# Mutating a minibinder against N5-carboxyaminoimidazole ribonucleotide mutase

Target sequence: MAKVVILLGSKTDEEFARPIVERLEEVGVKYEVHVASAHKAPEKLLQVVRAYELEKGVVFVTVAGRSNALSGMVDANTPHPVIACPNLKGEFAPFDVFSSLRMPSGVAPLVVMDPQNAALAALKILSLSEDELAQKVDQLQARFKQA

Starting binder sequence: MEEDYYPFGSEEDRELVDKALQEVLQDEENRERIEEIAKRLGRSEEELEELLEREAEDAEILAVYAGFRDQEERVEEIQEFLEEFLEFLLSFAQ

Here is the predicted structure of the unmutated complex.
């Protein structure tokens, strides 16, 4: 059953992530939101990630600001796709995006900067194995073409 | 600022981060890059060095959880990340 798991680096990322949730609700895809900091609670983060290890049809979307260990840490510890949606609002934005782009060998998260598009990217991945979702993605894209 | 304190925080992690950061910051070519980037961005070298330290801490966290077990491998990964970050910053300051 298709699910998007949204991981926030802190509660201060909730507002930035709201459009992700709104897009998922519009389409009617299951989602969960967890707050788990790679800096402050890495063991809690890994526990959350590992809870989905055997669940099929999961895509992670990670949201963290400033420097970003979250997406790489999640990607290194799951077989599921990970999409980073960095909340770049720090003093050195947008240059601190680099930590979302440069990963060590064996770590390969995707990056989508716009929250609504990050939700769309997750839906597109999930739709590879779910025809009803593929139809909903097609309907959503048709709306943008009529605008 | 304890909320910004690196809570991954083993003495080993701090030592490896400090080692990697010191080696990057002591290199003459990197000092020239830092000076040039700071100048072009209208920032102090201290501000840029604080950013580099934060990035180094994240790189160590990632290295550990990506499975790098050898201390020297982790130091090298942090150094490579930081030097690539300086190159990235310099390309935008151009």
């Amino acid at each position: 059953m298709a699910k998007v798991v949204i991981l926030l680096g802190s509660k201060t990322d909730e507002e930035f992530a709201r459009p992700i949730v709104e897009r998922l609700e519009e389409v009617g895809v299951k989602y969960e939101v967890h707050v788990a900091s790679a800096h402050k609670a890495p063991e809690k983060l890994l526990q959350v990630v590992r809870a989905y290890e055997l669940e099929k049809g999961v895509v992670f979307v990670t949201v963290a600001g400033r420097s970003n260990a979250l997406s790489g840490m999640v990607d290194a510890n799951t077989p599921h796709p990970v999409i980073a949606c960095p909340n770049l609002k720090g003093e050195f934005a947008p240059f601190d995006v680099f930590s979302s782009l440069r990963m060590p060998s064996g770590v390969a998260p995707l990056v989508v900067m716009d929250p609504q598009n990050a939700a769309l990217a997750a839906l597109k991945i999930l739709s590879l194995s779910e025809d009803e979702l593929a139809q909903k993605v097609d309907q959503l894209q048709a709306r943008f073409k009529q605008a | 600022m304890e909320e910004d304190y690196y809570p991954f925080g083993s003495e080993e992690d701090r030592e490896l981060v400090d080692k990697a950061l010191q080696e990057v910051l002591q290199d003459e070519e990197n000092r020239e890059r830092i000076e040039e980037i700071a100048k072009r961005l209208g920032r102090s070298e201290e501000e840029l060095e604080e950013l580099l330290e934060r990035e180094a801490e994240d790189a160590e966290i990632l290295a550990v959880y990506a499975g790098f077990r050898d201390q020297e491998e982790r130091v090298e990964e942090i150094q490579e990340f930081l030097e690539e970050f300086l190159e990235f910053l310099l390309s935008f300051a151009q």

All structures here are computed, and the effects on binding are estimates drawn from them, without experimental testing.

## Candidate 1: F68P, F88Y, F92Y

Binder F68 rests on target P104, binder F88 on target F95 and F98, and binder F92 on target F95. Predicted binding is reduced, so the starting design remains the incumbent. The tyrosines keep their partners, but the proline loses P104. That loss, or hydroxyls added to a nonpolar patch, could be responsible.

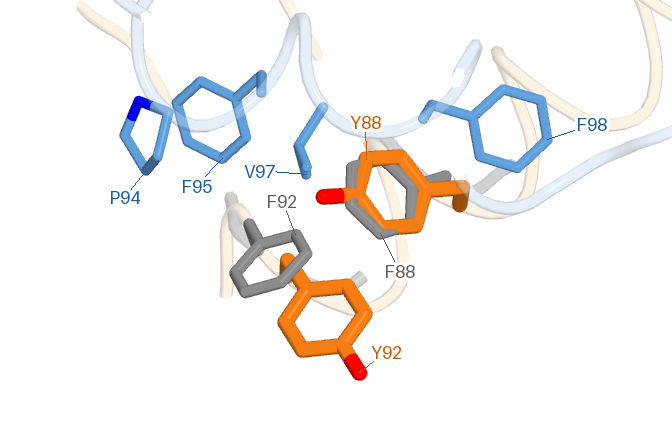
F88Y and F92Y beside target F95 and F98, with old side chains gray, new ones orange and target residues blue. In every panel, a dashed line is a polar contact in that particular model; some don't hold up in repeat predictions, and the text doesn't count them.

## Candidate 2: L89M

Binder L89 lies against target F95. With methionine, the modelled interface improves, and this becomes the incumbent. M89 keeps the contact, while binder F85 replaces binder F92 against the same ring. The flexible side chain may let this hydrophobic cluster settle more snugly.

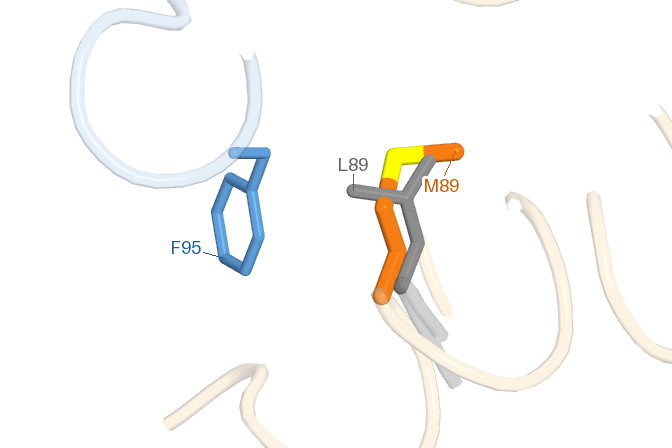
L89M beside target F95.

## Candidate 3: Y6A, L62V

Binder Y6 has no lasting target contact, while L62 touches target G72 and P104. Predicted affinity rises, and both mutations are carried forward. V62 keeps those partners and adds target A69. A compact side chain may seat the helix better, although Y6A could contribute indirectly.

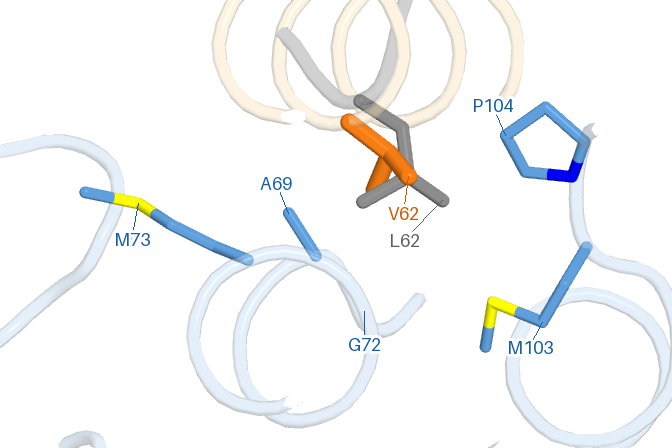
L62V with target A69, G72 and P104.

## Candidate 4: N30Y

N30, in the binder's second helix, does not engage the target. Predicted binding is essentially unchanged, and the incumbent stays. Tyrosine finds no partner either, which probably explains the indifference.

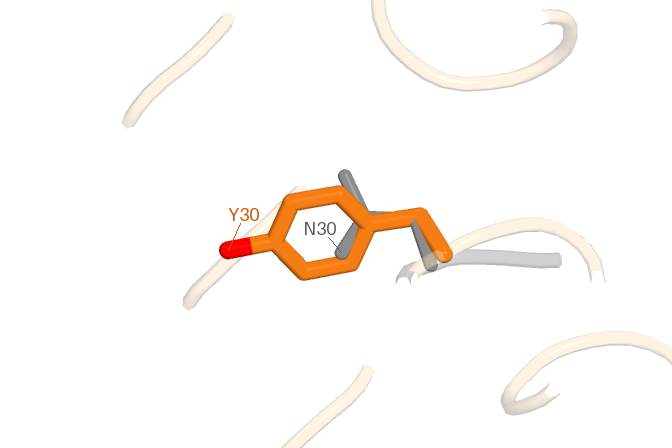
N30Y, with no target residue close enough to draw.

## Candidate 5: E55Q, E80K, E84F

Binder E55 touches target S67 near the similarly charged D96. Binder E80 and E84 form salt bridges with target R102, and E84 also meets F98. Predicted affinity falls sharply, and the mutations are dropped. Q55 and K80 only graze the target, while F84 lies against F98 and R102. Both bridges vanish, as does one from binder E77. Stripping the arginine of acidic partners is a likely cause.

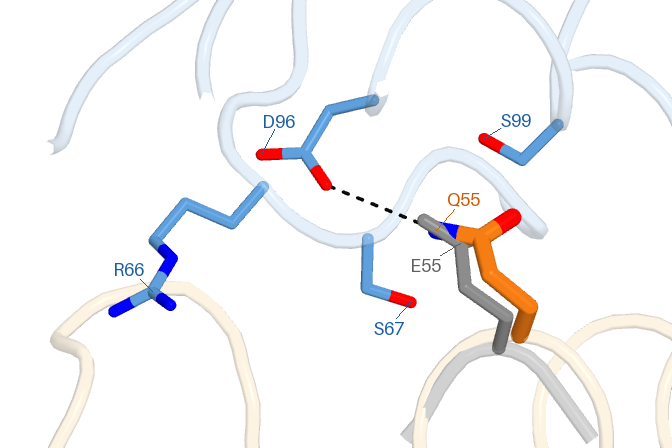
E55Q near target S67, D96 and S99.

## Candidate 6: E3G, E29K, I61L

In the incumbent, binder E3 and E29 have no consistent partners, and I61 touches target H39 and A69. The candidate performs about equally in silico and is not adopted. G3 brushes target K40, K29 stays free, and L61 preserves isoleucine's contacts, suggesting that either isomer fits.

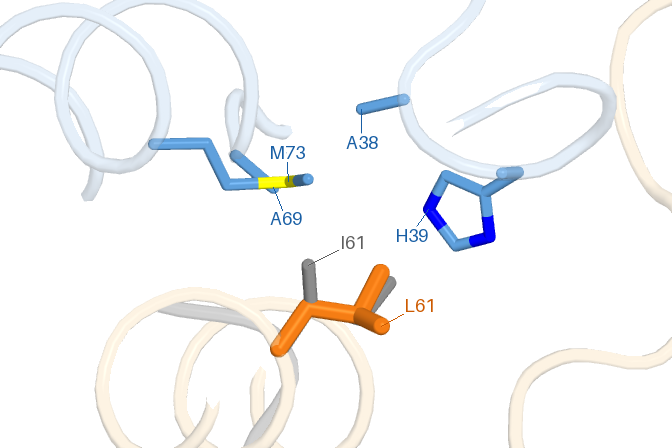
I61L beside target H39 and A69.

## Candidate 7: L48F, L51E, E55K

Binder L48 and L51 lean on target F92, while E55 sits by target S67 and D96. The modelled interface deteriorates, so the incumbent holds. F48 and E51 still touch F92, and salt bridges link E51 to target R66 and K55 to D96. However, E51 also nears the acidic D96, and binder D58 loses its backbone hydrogen bond to target N68. These costs may outweigh the new pairs.

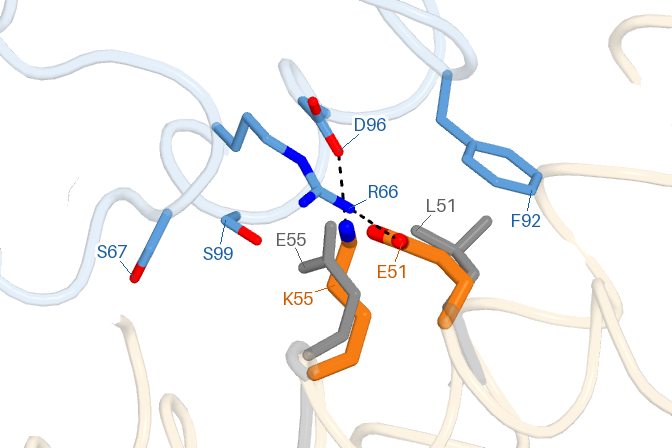
L51E and E55K among target R66, F92 and D96.

## Candidate 8: E47R

Binder E47 sits near another acid, target E91. Reversing its charge leaves predicted binding about level, and the incumbent is kept. R47 does form a salt bridge with E91, but binder L48 loses target F92. The changes may cancel, or water may screen the charge pair.

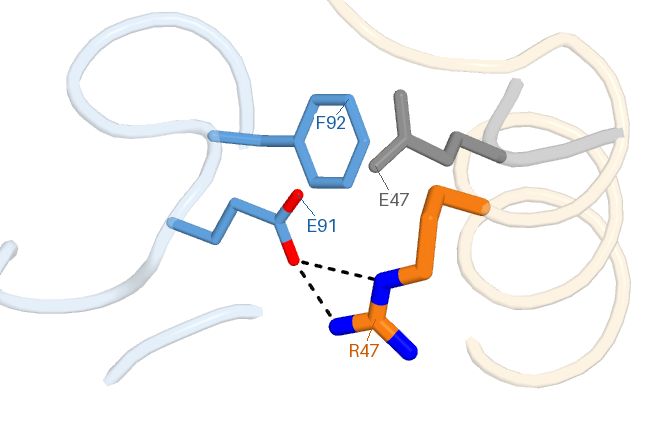
E47R near target E91 and F92.

## Candidate 9: L51Y

Binder L51 contacts target F92. Predicted affinity hardly moves, and leucine is retained. Tyrosine touches target F92 and F95 and hydrogen-bonds to the side chain and backbone of D96. Those bonds may merely repay the cost of displacing water.

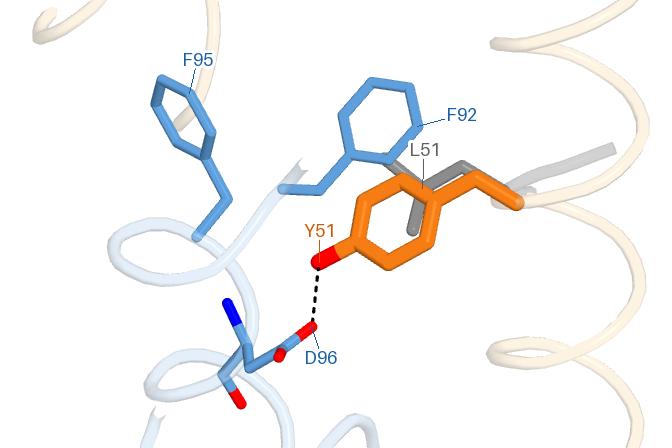
L51Y with target F92, F95 and D96.

## Candidate 10: L41K

Binder L41 rests against target F95. The lysine variant underperforms in silico and is discarded. K41 reaches target F92 and F95, but binder R43 loses its salt bridge to target E91. A charge probably suits this aromatic surface less well than leucine does.

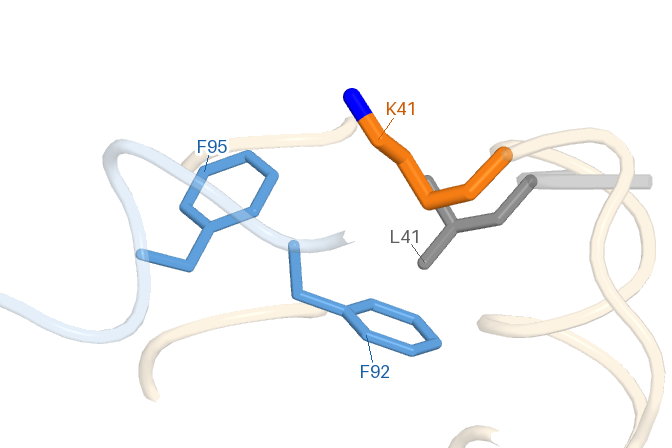
L41K beside target F92 and F95.

## Candidate 11: E47D, D58H, A66Y

Binder E47 is near target E91, and A66 skims target A76, P104 and V107. Binder D58 hydrogen-bonds to target H39, S67 and the N68 backbone. Predicted binding is greatly reduced, leaving the incumbent in place. D47 grazes target F92. H58 keeps the H39 bond and bonds to the S67 backbone, but loses the N68 bond. Y66 reaches target P104 through V107, while binder V62 loses target G72. The bulkier residues may displace the helix, though neither is tested alone.

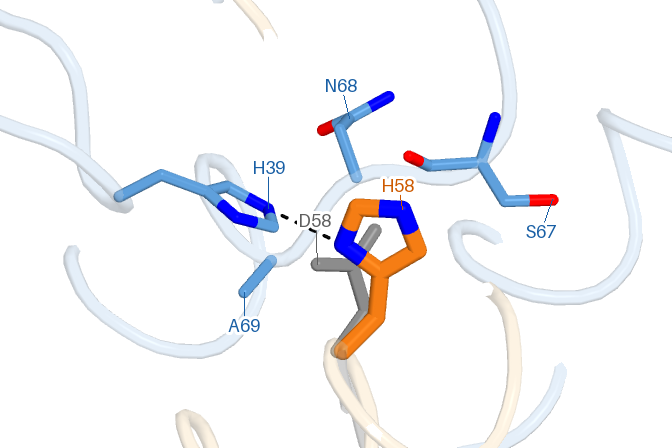
D58H among target H39, S67, N68 and A69.

## Candidate 12: L41K, L51Y

The incumbent's L41 and L51 touch target F95 and F92, respectively. Predicted affinity falls, and neither mutation is kept. K41 meets both rings, Y51 touches target F92 and D96, and binder R43 again loses its salt bridge. The single mutations point to lysine as the likely liability.

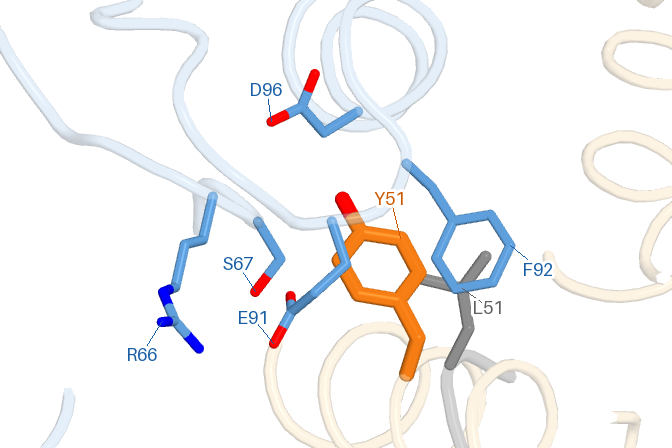
L51Y near target R66, F92 and D96.

## Candidate 13: Y5Q

Y5, in the binder's opening loop, has no stable partner on the target. Predicted binding is effectively unchanged, so tyrosine stays. Glutamine is also unengaged, suggesting that this position contributes little.

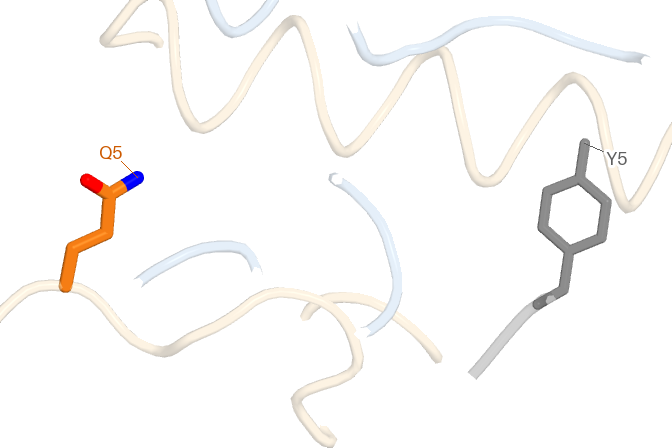
Y5Q, with the old binder laid onto the new pose and no target residue near enough to draw.

## Candidate 14: F85I

Binder F85 spans target F95 and F98. The modelled interface deteriorates with isoleucine, and the incumbent stands. I85 retains only F98, presumably because it lacks the reach and flat face needed to engage both rings.

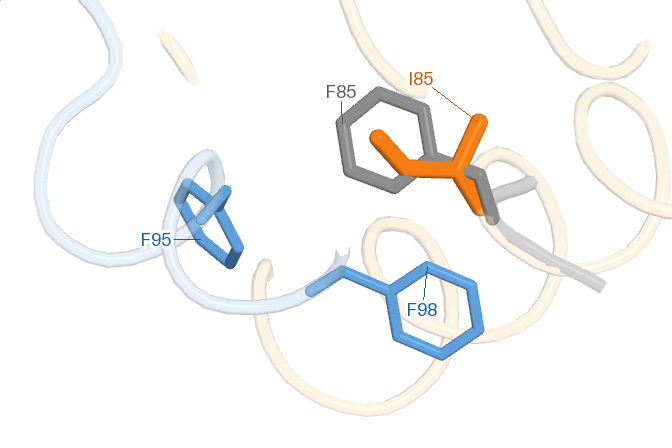
F85I beside target F95 and F98.

## Candidate 15: V62D

Binder V62 nestles against target A69, G72 and P104. Predicted affinity falls steeply, and valine is retained. D62 keeps only P104, and binder Y65 loses target P42. This nonpolar site probably offers a carboxylate little in exchange for the water it must shed.

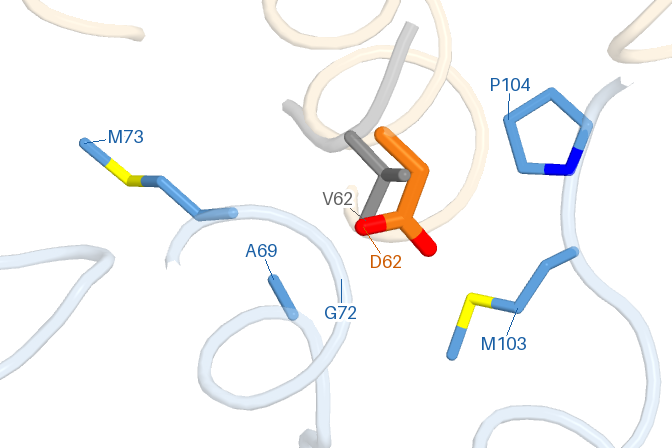
V62D with target A69, G72 and P104.

## Candidate 16: D58N

Binder D58 hydrogen-bonds to target H39, S67 and the N68 backbone. The mutant roughly matches the incumbent in silico and does not replace it. N58 gives up the H39 and N68 bonds but bonds to the S67 side chain and the S67 and A69 backbone. Size and hydrogen bonding seem to matter more here than charge.

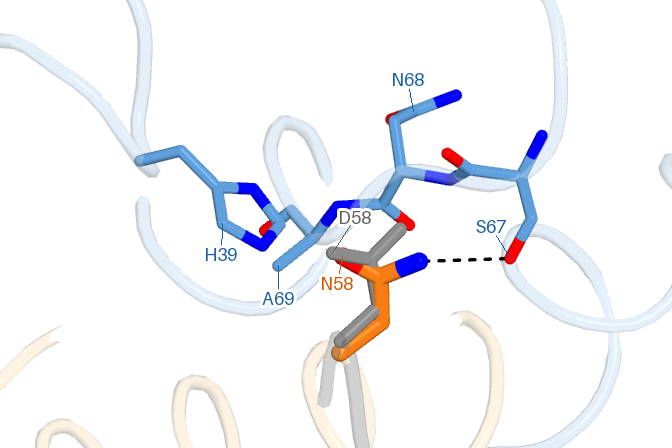
D58N among target H39, S67, N68 and A69.

## Candidate 17: E47R, A59F, A63M

Binder E47 lies near target E91, while A59 and A63 make no lasting target contact. Predicted binding is improved, and all three mutations enter the incumbent. R47 pairs with E91 and touches target F92, F59 covers target R102, M103 and P104, and M63 also meets P104. Since E47R alone was neutral, the added hydrophobic contact probably supplies the gain, though the shares of F59 and M63 cannot be separated.

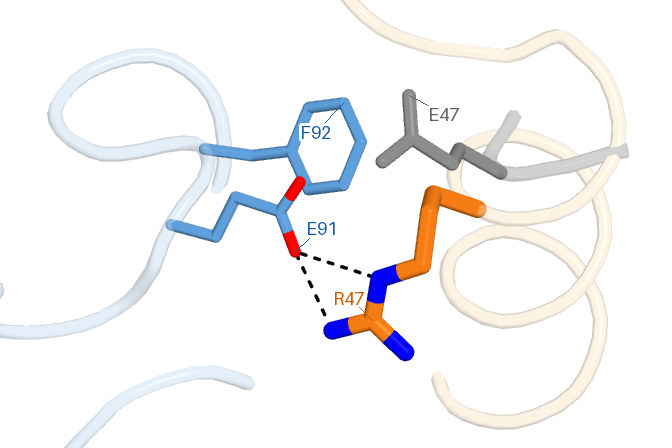
E47R next to target E91 and F92.

## Candidate 18: M1W, L41Y, Y65M

Binder M1 has no steady partner, and L41 now touches target F92 and F95. Binder Y65 contacts target P42, L46 and M73, with a backbone hydrogen bond involving target N77. This candidate underperforms in silico and is set aside. W1 stays unengaged, Y41 loses F92, and M65 loses P42 and the hydrogen bond. Thinner contact at either site could explain the decline.

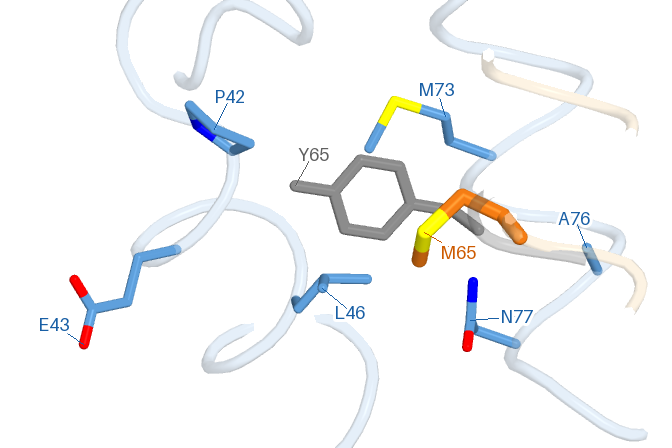
Y65M near target P42, L46, M73 and N77.

## The final design

Candidate 17 is the best overall, with predicted binding far better than at the start. It carries Y6A, E47R, A59F, L62V, A63M and L89M.

Final binder sequence: MEEDYAPFGSEEDRELVDKALQEVLQDEENRERIEEIAKRLGRSEERLEELLEREAEDFEIVMVYAGFRDQEERVEEIQEFLEEFLEFMLSFAQ

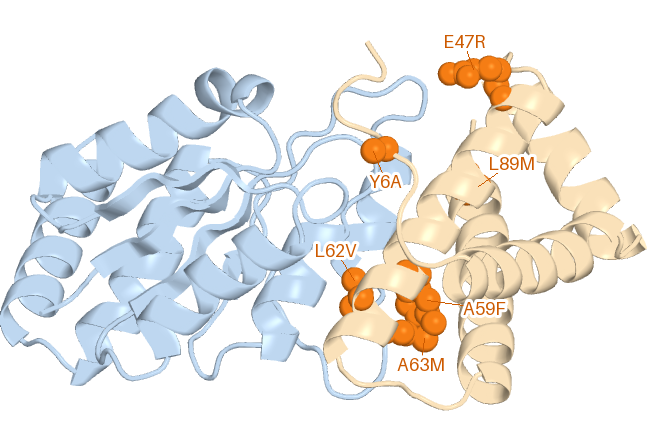
The final complex, with the target pale blue, the binder pale orange and side chains that differ from the start as orange spheres.

## What this target wants from a binder

The predictions favor hydrophobic cover for target F92, F95 and F98, with leucine at binder position 41, phenylalanine at 85 and methionine at 89, supported by L48, L51, F81 and F88. Around target P104, they favor a compact nonpolar residue at binder position 62, flanked by the larger F59 and M63. Binder Y65 covers target P42, L46 and M73, though its contribution is not isolated.

Among polar contacts, the models favor aspartate or asparagine at binder position 58, beside target S67, and acids such as binder E77 and E84 near target R102. Binder R43 and R47 pair with target E91, but extra salt bridges or hydrogen bonds do not by themselves ensure higher predicted affinity.

The predictions argue against aspartate at binder position 62, lysine at 41 and isoleucine at 85. With less certainty, because these came in combinations, they also discourage adding bulk at 58 and 66 together and removing the acids that face target R102.